# A helical minibinder for sigma-70: reviewing the interface

The RNA polymerase subunit sigma-70 from Eubacteriales offers a site where leucines and aromatic rings lie close to arginines, lysines and glutamates. A binder has to cover the nonpolar surface without burying those charges unpaired.

Target sequence: MEQEQLVRQLRQGDSNALRGLMALYTPYLCTVAANLAVPPLTAQDVEEIVSDAFIRLWRHRQDLDPERSLKGYLVRITRNLVVDTLRSRKADCLPLVDEILEQESPLETQLEQQEAVRRLKTHLEALSPVDRELLLRFYYYNQRTATIARELETSPGAVRVRLFRLRAQLKKDLEGEELQ

Starting minibinder, 75 residues long: MLSREEKERIFERLARRLAGLSPPQQEEARELYEPFLVAADGPDERFIEFIRPLRDFVDLSARLVRLFKEAFGEQ

Modelled complex:
């Protein structure tokens, strides 16, 4: 009855029993934690969780039941620590998202807007007729991508990809940025 | 980890930044996000890294509509 003896040794404060359990179950508990985590935890996260599981078992060693599985108890602790870690990270995430979404765009002066209009017109003059038409259809005529796709005999996905590329080029020209 | 529903609510907040646009333009801007919704699946840290670029994308789209109206909508 190796488990019952290990429980008694743990209750007596025998740290060699704990080291024995760690050697025996750490690889298994790491697998349990890694398989539970969506999204995946790092290897360092998993090692910390498993280490914490053994610390908790040691702290509560006087409450251990010799008739109950130590393996099952360690799995339960490990699962709870994975869940708690993932919940804590979600809770940290939402306030940061709120800060980002509550930031307002800077106000532009009329002079800055007039300069942006000038740059837009210059940019459009340098584009191919097809690209210029696509931007005008979408931004000036408020056409849906499905409508543009039908009239240009292409797919809405192809229109979206092209708009994405053209929008990025416009952003650079309107801001006057050159990346180093 | 953020659920799909929580991510969708965040994208609805982004879409509201298009408030100066017509309803068809707002709907088209949401459809342009769809590839980013797929790319944003995964760890919350990666979703956070994409949310600021997505906000900037939405703000740029709204700005471009206004600039095109000013450039070509002379009275």
């Amino acid at each position: 009855m190796e488990q019952e003896q290990l429980v008694r040794q743990l209750r007596q404060g025998d740290s060699n029993a704990l080291r024995g359990l760690m050697a025996l179950y750490t690889p298994y508990l790491c697998t349990v934690a890694a398989n539970l985590a969506v999204p995946p935890l790092t290897a360092q996260d998993v090692e910390e969780i498993v280490s914490d599981a053994f610390i908790r078992l040691w702290r509560h060693r006087q409450d251990l039941d010799p008739e109950r599985s130590l393996k099952g108890y360690l799995v339960r602790i490990t699962r709870n620590l994975v869940v708690d870690t993932l919940r804590s990270r979600k809770a940290d995430c939402l306030p940061l998202v709120d800060e980002i979404l509550e930031q307002e765009s800077p106000l532009e002066t009329q002079l800055e807007q007039q300069e942006a209009v000038r740059r837009l017109k210059t940019h459009l003059e340098a584009l191919s007729p097809v690209d210029r038409e696509l931007l005008l259809r979408f931004y000036y005529y408020n056409q849906r991508t499905a409508t543009i796709a039908r009239e240009l005999e292409t797919s809405p996905g192809a229109v979206r990809v092209r708009l994405f590329r053209l929008r990025a080029q416009l952003k650079k020209d309107l801001e006057g940025e050159e990346l180093q | 980890m953020l659920s799909r529903e929580e991510k969708e609510r965040i994208f609805e907040r982004l879409a509201r930044r298009l408030a100066g646009l017509s309803p068809p333009q707002q709907e088209e801007a949401r459809e342009l996000y769809e590839p980013f919704l797929v790319a944003a699946d995964g760890p919350d840290e990666r979703f956070i890294e994409f949310i600021r670029p997505l906000r900037d994308f939405v703000d740029l789209s709204a700005r471009l509509v206004r600039l095109f109206k000013e450039a070509f909508g002379e009275q």

All structures and effects described here were computed by predicting each complex and assessing its interface, and none was measured.

In the starting model, binder helix 1 and the beginning of helix 3 lay against the target helix spanning C93 to L101. Helix 2 faced target F138, R144 and R160, while the rest of helix 3 ran past target R167 toward L120, L124 and Y140. Each mutant was made from the best design so far and compared with it, and mutations were carried forward only where stated.

## Helix 2 and the middle of helix 3

The first mutant combined E31D and F57W, and predicted affinity was essentially unchanged. On helix 2, the shorter aspartate preserved the salt bridge to target R160. On helix 3, tryptophan rested against target R167 as phenylalanine had, adding a backbone hydrogen bond, while binder R66 gained a salt bridge to target E108. Keeping an acid and an aromatic ring probably preserved what mattered, and the extra bonds brought no evident benefit.

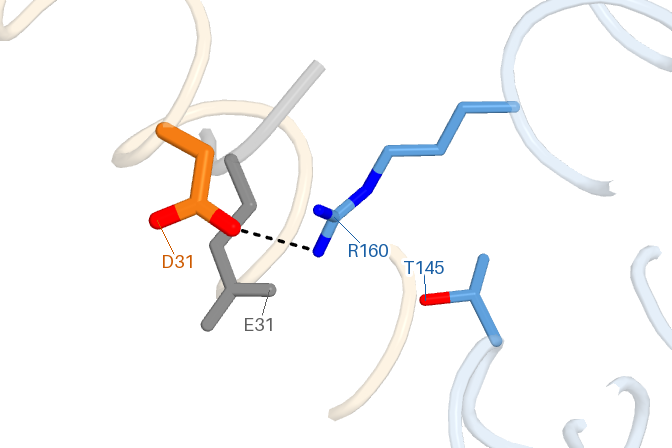
E31D beside target T145 and R160, with the old side chain in gray, the new one in orange and target residues in blue. Dashes in these pictures mark polar contacts in a single prediction; the discussion ignores those that don't recur across predictions.

E28Q, in helix 2, was predicted to be advantageous and was carried forward. Glutamate had touched target F138, whereas glutamine reached both F138 and F164. Binder P24 also picked up target F138, and binder F57 gained contact with target F164 and a backbone hydrogen bond to R167. A neutral amide is less costly to withdraw from water than a carboxylate, which may explain why it suited this aromatic patch.

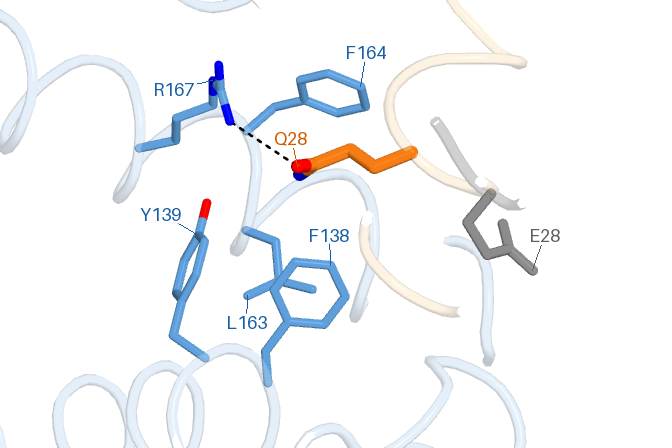
E28Q near target F138, Y139, F164 and R167, with the old binder laid onto the new pose.

With M1S and S61R together, predicted affinity decreased sharply. Neither residue at the binder's N-terminus held a stable contact. In helix 3, S61 had formed a hydrogen bond to target R167, but arginine lay against target Y139 instead, and binder P24 lost target F138, N142 and Q143. Trading a small hydrogen-bonding partner for a large cation was a plausible cause, although this pair could not establish it.

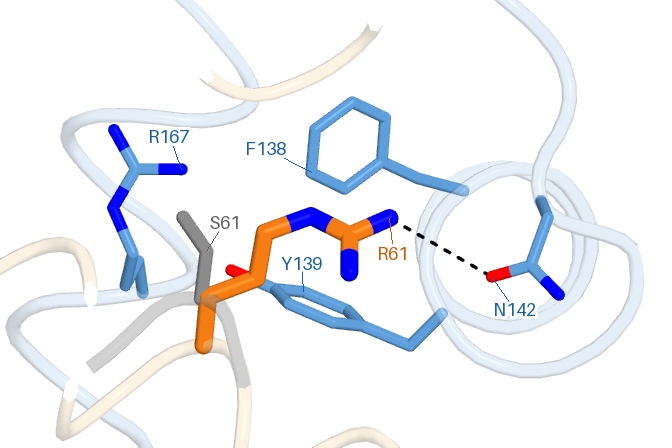
S61R among target F138, Y139, N142 and R167.

Pairing F11L with S61R was predicted to be severely damaging. Binder F11, in helix 1, had made no lasting contact with the target, while S61 had bonded to target R167. The mutant could not be placed reliably on the target, so its contacts offered no explanation.

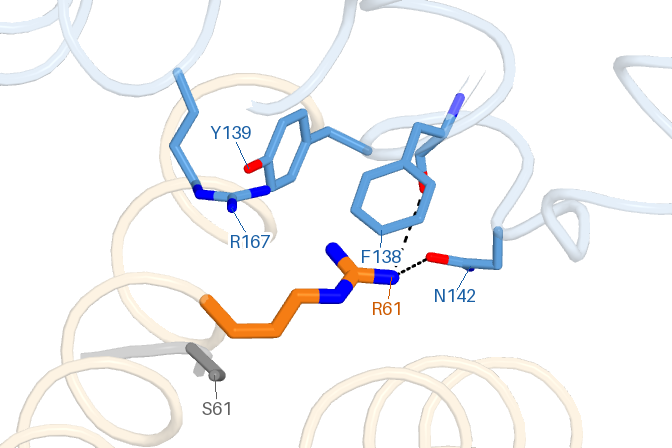
S61R in the mutant also carrying F11L, with target F138, Y139, N142 and R167.

## The C-terminal half of helix 3

Predicted affinity decreased when F68I was combined with G73E. Binder F68 had nestled in a pocket formed by target L120, L124, L135, L136, Y139 and Y140, of which isoleucine reached only L120 and Y139. Just beyond the helix, glutamate leaned on target Y140, which glycine had only grazed, and the binder shifted. The smaller, branched isoleucine probably underfilled the pocket, though this mutant did not separate the two mutations.

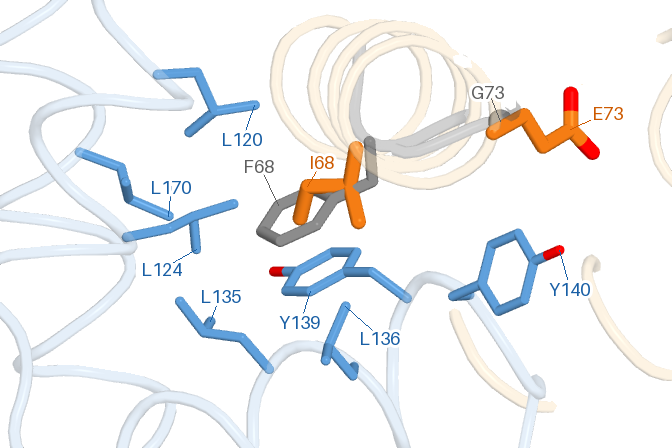
F68I and G73E with target L120, L124, L135, L136, Y139 and Y140.

The mutant carrying E27L and A71G showed a large decrease in predicted affinity. On helix 2, E27 had skimmed target R144 and T145, and leucine remained only marginally in touch with R144. On helix 3, alanine's packing against target K121 gave way to a backbone hydrogen bond. The binder moved, and its P24 lost target F138 and N142. Removing an acid near an arginine could have contributed, as could loosening the helix with glycine.

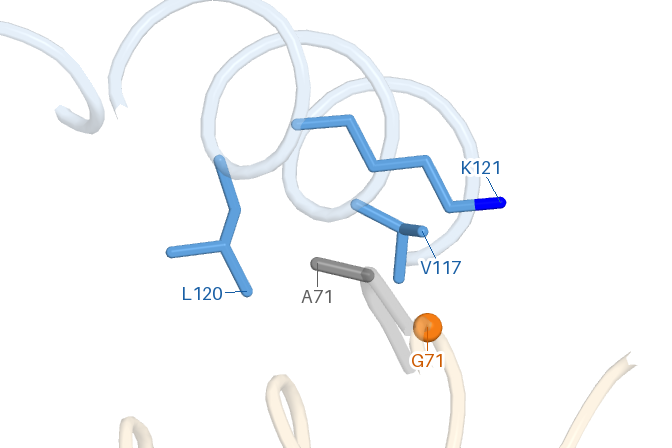
A71G beside target V117, L120 and K121.

R63L was predicted to be damaging. The arginine on helix 3 had formed a salt bridge with E108 in a target loop, whereas leucine settled against neighboring L107. The new nonpolar contact apparently did not repay the loss of the charge pair.

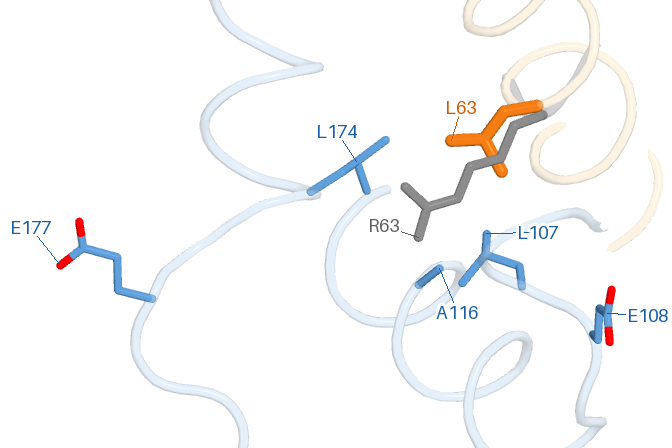
R63L with target L107, E108, A116 and L174.

On its own, S61R greatly decreased predicted affinity. The hydrogen bond to target R167 disappeared, and the arginine lay against target F138 and Y139. The binder shifted, with its Q25 and Q28 finding new hydrogen bonds while its P24 lost target F138 and N142 and its I10 lost target L101. This mutation was therefore sufficient for a loss like those of the earlier pairs containing it, probably because a long, positive side chain fitted poorly beside target R167.

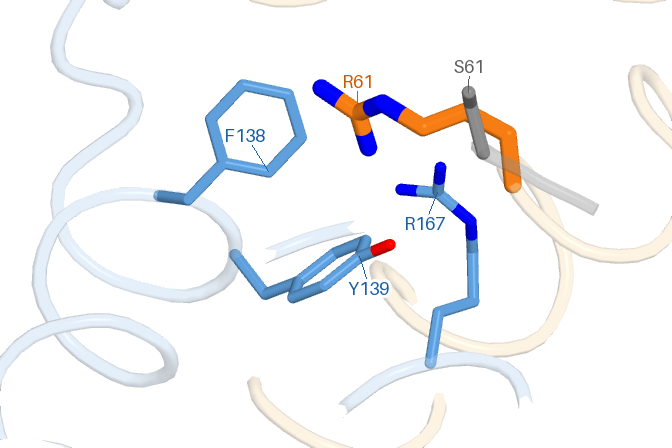
S61R alone, with target F138, Y139 and R167.

## The starts of helices 2 and 3

Together, P23A and R52Q were predicted to be damaging. Binder P23, at the start of helix 2, had brushed target R144, while alanine kept no consistent contact. On helix 3, R52 had lain against target P95 and I100, and glutamine retained only I100. The binder moved, and its P24 lost target F138. Either proline's rigidity or arginine's reach may have been missed.

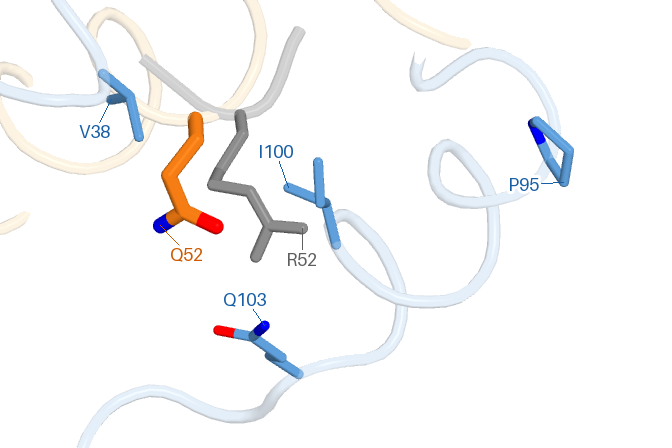
R52Q near target V38, P95, I100 and Q103.

Shortening an acid on helix 3 with E49D decreased predicted affinity. Glutamate had rested against target R87, but aspartate found no regular partner, and binder F57 lost target F164 as the complex adjusted. Since the charge was unchanged, shorter reach or aspartate's weaker preference for helices was the likelier explanation.

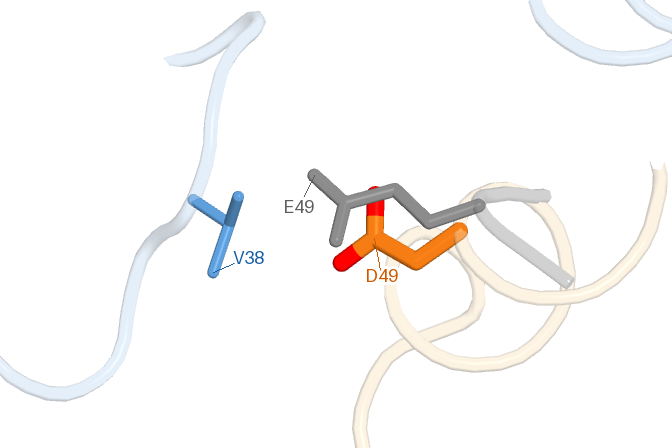
E49D and target V38, with the old binder superimposed on the new pose.

## The leucine pocket and the loop around target R144

A71M was predicted to be strongly damaging. Alanine had touched only target K121, while methionine reached V117, L120, K121 and L124. However, the binder was displaced, and its I10, P24 and I48 lost target L101, F138 and V97, respectively. The larger side chain may have acted as a wedge, improving local packing at the expense of distant parts of the interface.

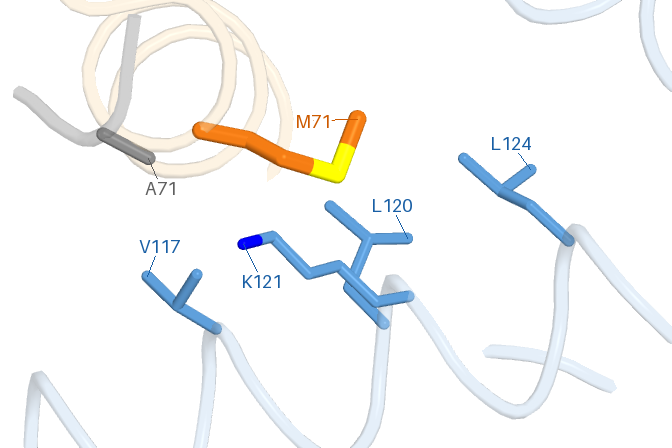
A71M among target V117, L120, K121 and L124, with the old binder laid onto the new pose.

E27D was predicted to be tolerated, with no clear gain, and was not kept. Aspartate formed a salt bridge to target R144, where glutamate had made only glancing contact with R144 and T145. The binder also shifted and its I48 lost target V97, which may have offset the new pairing.

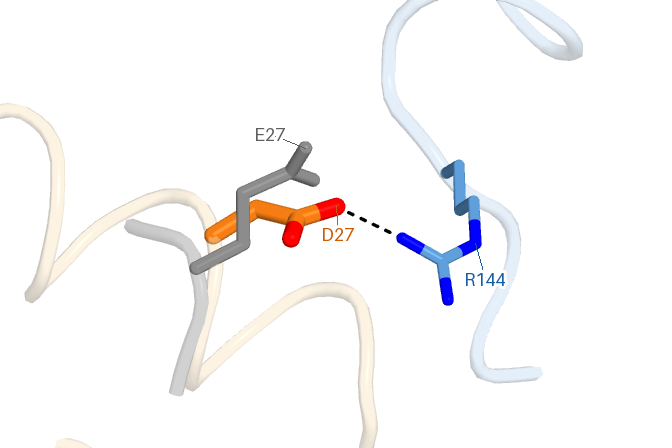
E27D beside target R144, with the old binder overlaid on the new pose.

As a single mutation, F68I decreased predicted affinity. Isoleucine again kept target L120 and Y139 while giving up L124, L135, L136 and Y140. The binder moved, and its F72 lost a backbone hydrogen bond to target Y140. The damage thus did not require G73E, supporting the inference that this pocket preferred the broad phenyl ring to a smaller hydrophobic group.

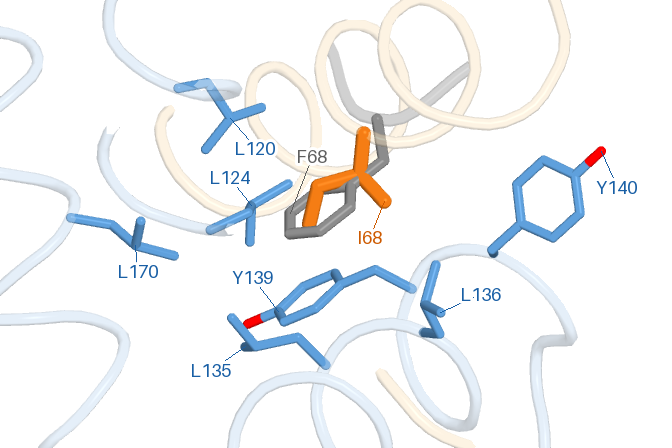
F68I alone, with target L120, L124, L135, L136, Y139 and Y140.

Predicted affinity fell with P23E. Proline's faint contact with target R144 vanished, and glutamate formed no lasting interaction despite its complementary charge. In the altered pose, binder I10, P24 and I48 lost target L101, F138 and V97. Both replacements of this proline had now accompanied a shifted binder, suggesting that it helped set the geometry at the start of helix 2.

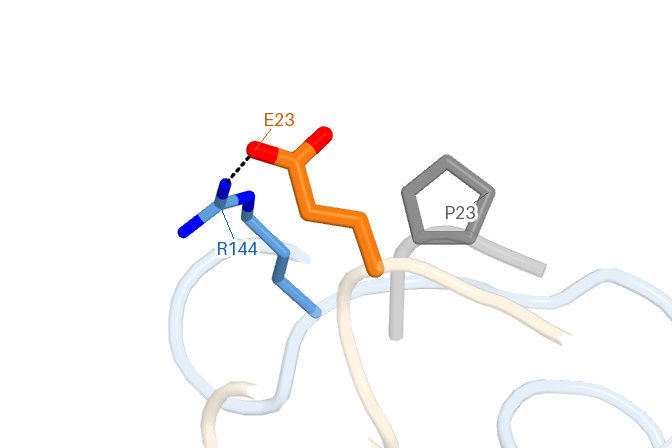
P23E next to target R144.

## The aromatic patch and the length of helix 3

The combination of Q25F and E45Q greatly increased predicted affinity, and both mutations were carried forward. On helix 2, Q25 had contacted target F138 and Y139 and formed a hydrogen bond to the F138 backbone. Phenylalanine gave up that bond but stayed against both residues. Early in helix 3, E45 had touched target K90, whereas glutamine had no persistent partner.

The binder also resettled: its I48 gained target C93, and its R13 exchanged a salt bridge with target D98 for a hydrogen bond to the L101 backbone. Less favorably, binder Q28 lost target F138 and binder R30 approached the similarly charged target R144. Burying a ring against aromatic neighbors was a plausible source of the gain, but neither mutation was tested alone.

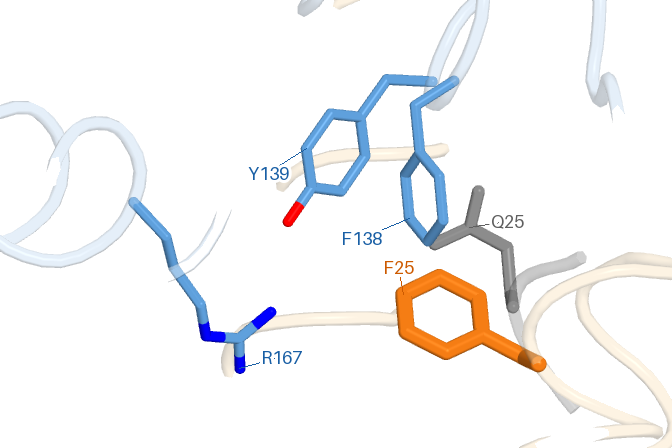
Q25F with target F138, Y139 and R167.

Introducing S61R with R63V was predicted to be highly damaging. The original residues had supplied a hydrogen bond to target R167 and a salt bridge to target E108. No trustworthy arrangement emerged for the mutant, so new contacts could not be assigned, though the result agreed with earlier losses at both positions.

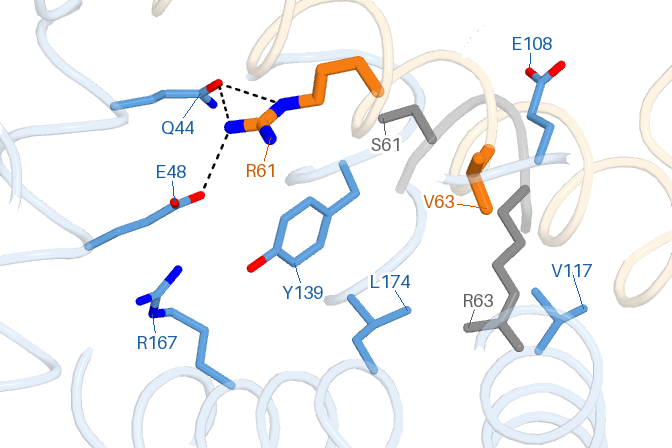
R63V and S61R, with target residues including E108, V117, Y139 and R167.

F68E brought a steep decrease in predicted affinity. Phenylalanine had occupied the target's pocket of leucines and tyrosines, and with glutamate the binder's placement became uncertain. The likely difficulty was that a carboxylate would have to shed water in a largely nonpolar pocket while also filling less of it.

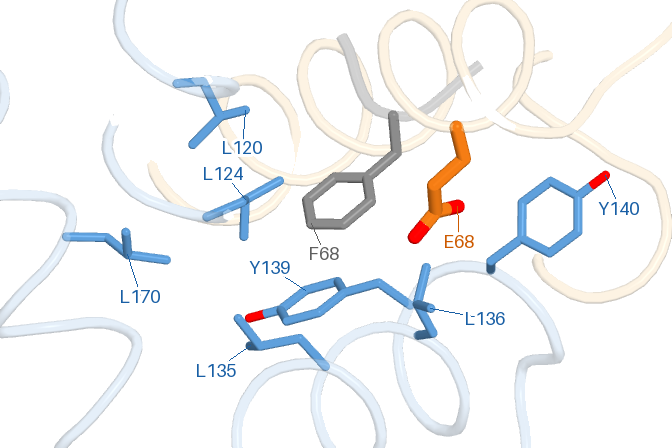
F68E with target L120, L124, L135, L136, Y139 and Y140.

F57P was predicted to be very damaging. Binder F57 had both lain against target R167 and made a backbone hydrogen bond to it, and the mutant yielded no dependable pose. Proline lacks the amide hydrogen that a helix relies on, so it may have distorted helix 3 as well as removing the aromatic surface that tryptophan had preserved.

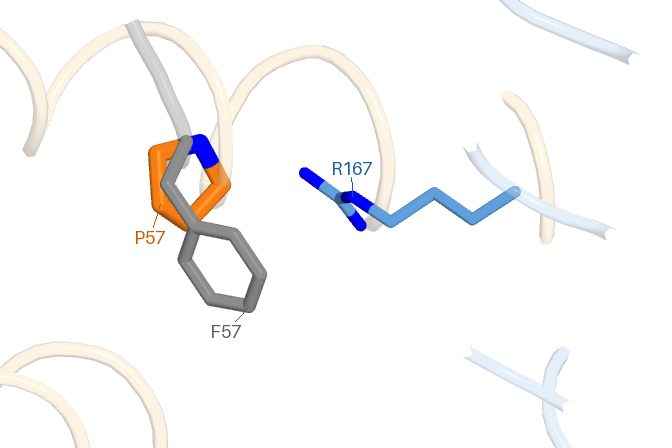
F57P beside target R167, with the mutant laid onto the earlier design's pose.

## The whole interface

The best design overall carried Q25F, E28Q and E45Q. Its predicted affinity was far higher than that of the starting design, and its interface was modelled with confidence.

Final sequence: MLSREEKERIFERLARRLAGLSPPFQEQARELYEPFLVAADGPDQRFIEFIRPLRDFVDLSARLVRLFKEAFGEQ

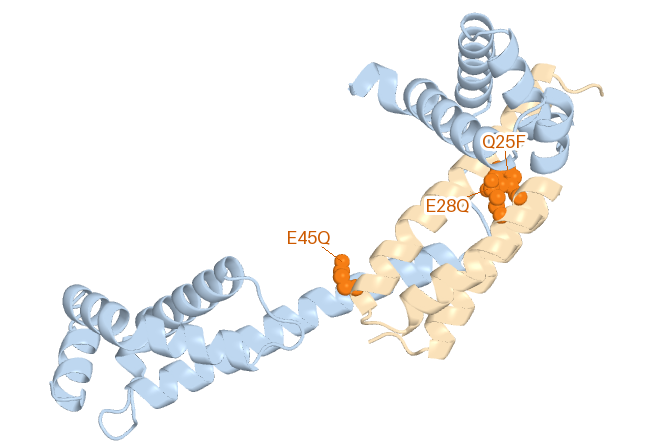
The final complex, with the target in pale blue, the binder in pale orange and side chains that differ from the start as orange spheres.

The predictions favored a binder anchored along helix 3, with phenylalanine at position 68 filling the pocket around target L120, L124 and L136. Binder F72 adjoined it, and I10, L14, I48 and I51 covered the target helix around L96 and I100, though none of these was varied. Near target R167, the preferred arrangement was an aromatic residue at binder position 57 and a small hydrogen-bonding serine at 61. Arginine at 63 suited target E108, and alanine at 71 suited the close approach to target K121.

On helix 2, the predictions favored neutral glutamine at 28 and phenylalanine at 25 against target F138 and Y139, the latter assessed only alongside E45Q. Acids at binder positions 27 and 31 paired with target R144 and R160, with either length tolerated. Binder P23 and E49 were worth retaining despite their sparse contacts. The models argued against arginine at 61, a smaller or charged residue at 68, added bulk at 71, loss of the positive charge at 63 and proline in the middle of helix 3.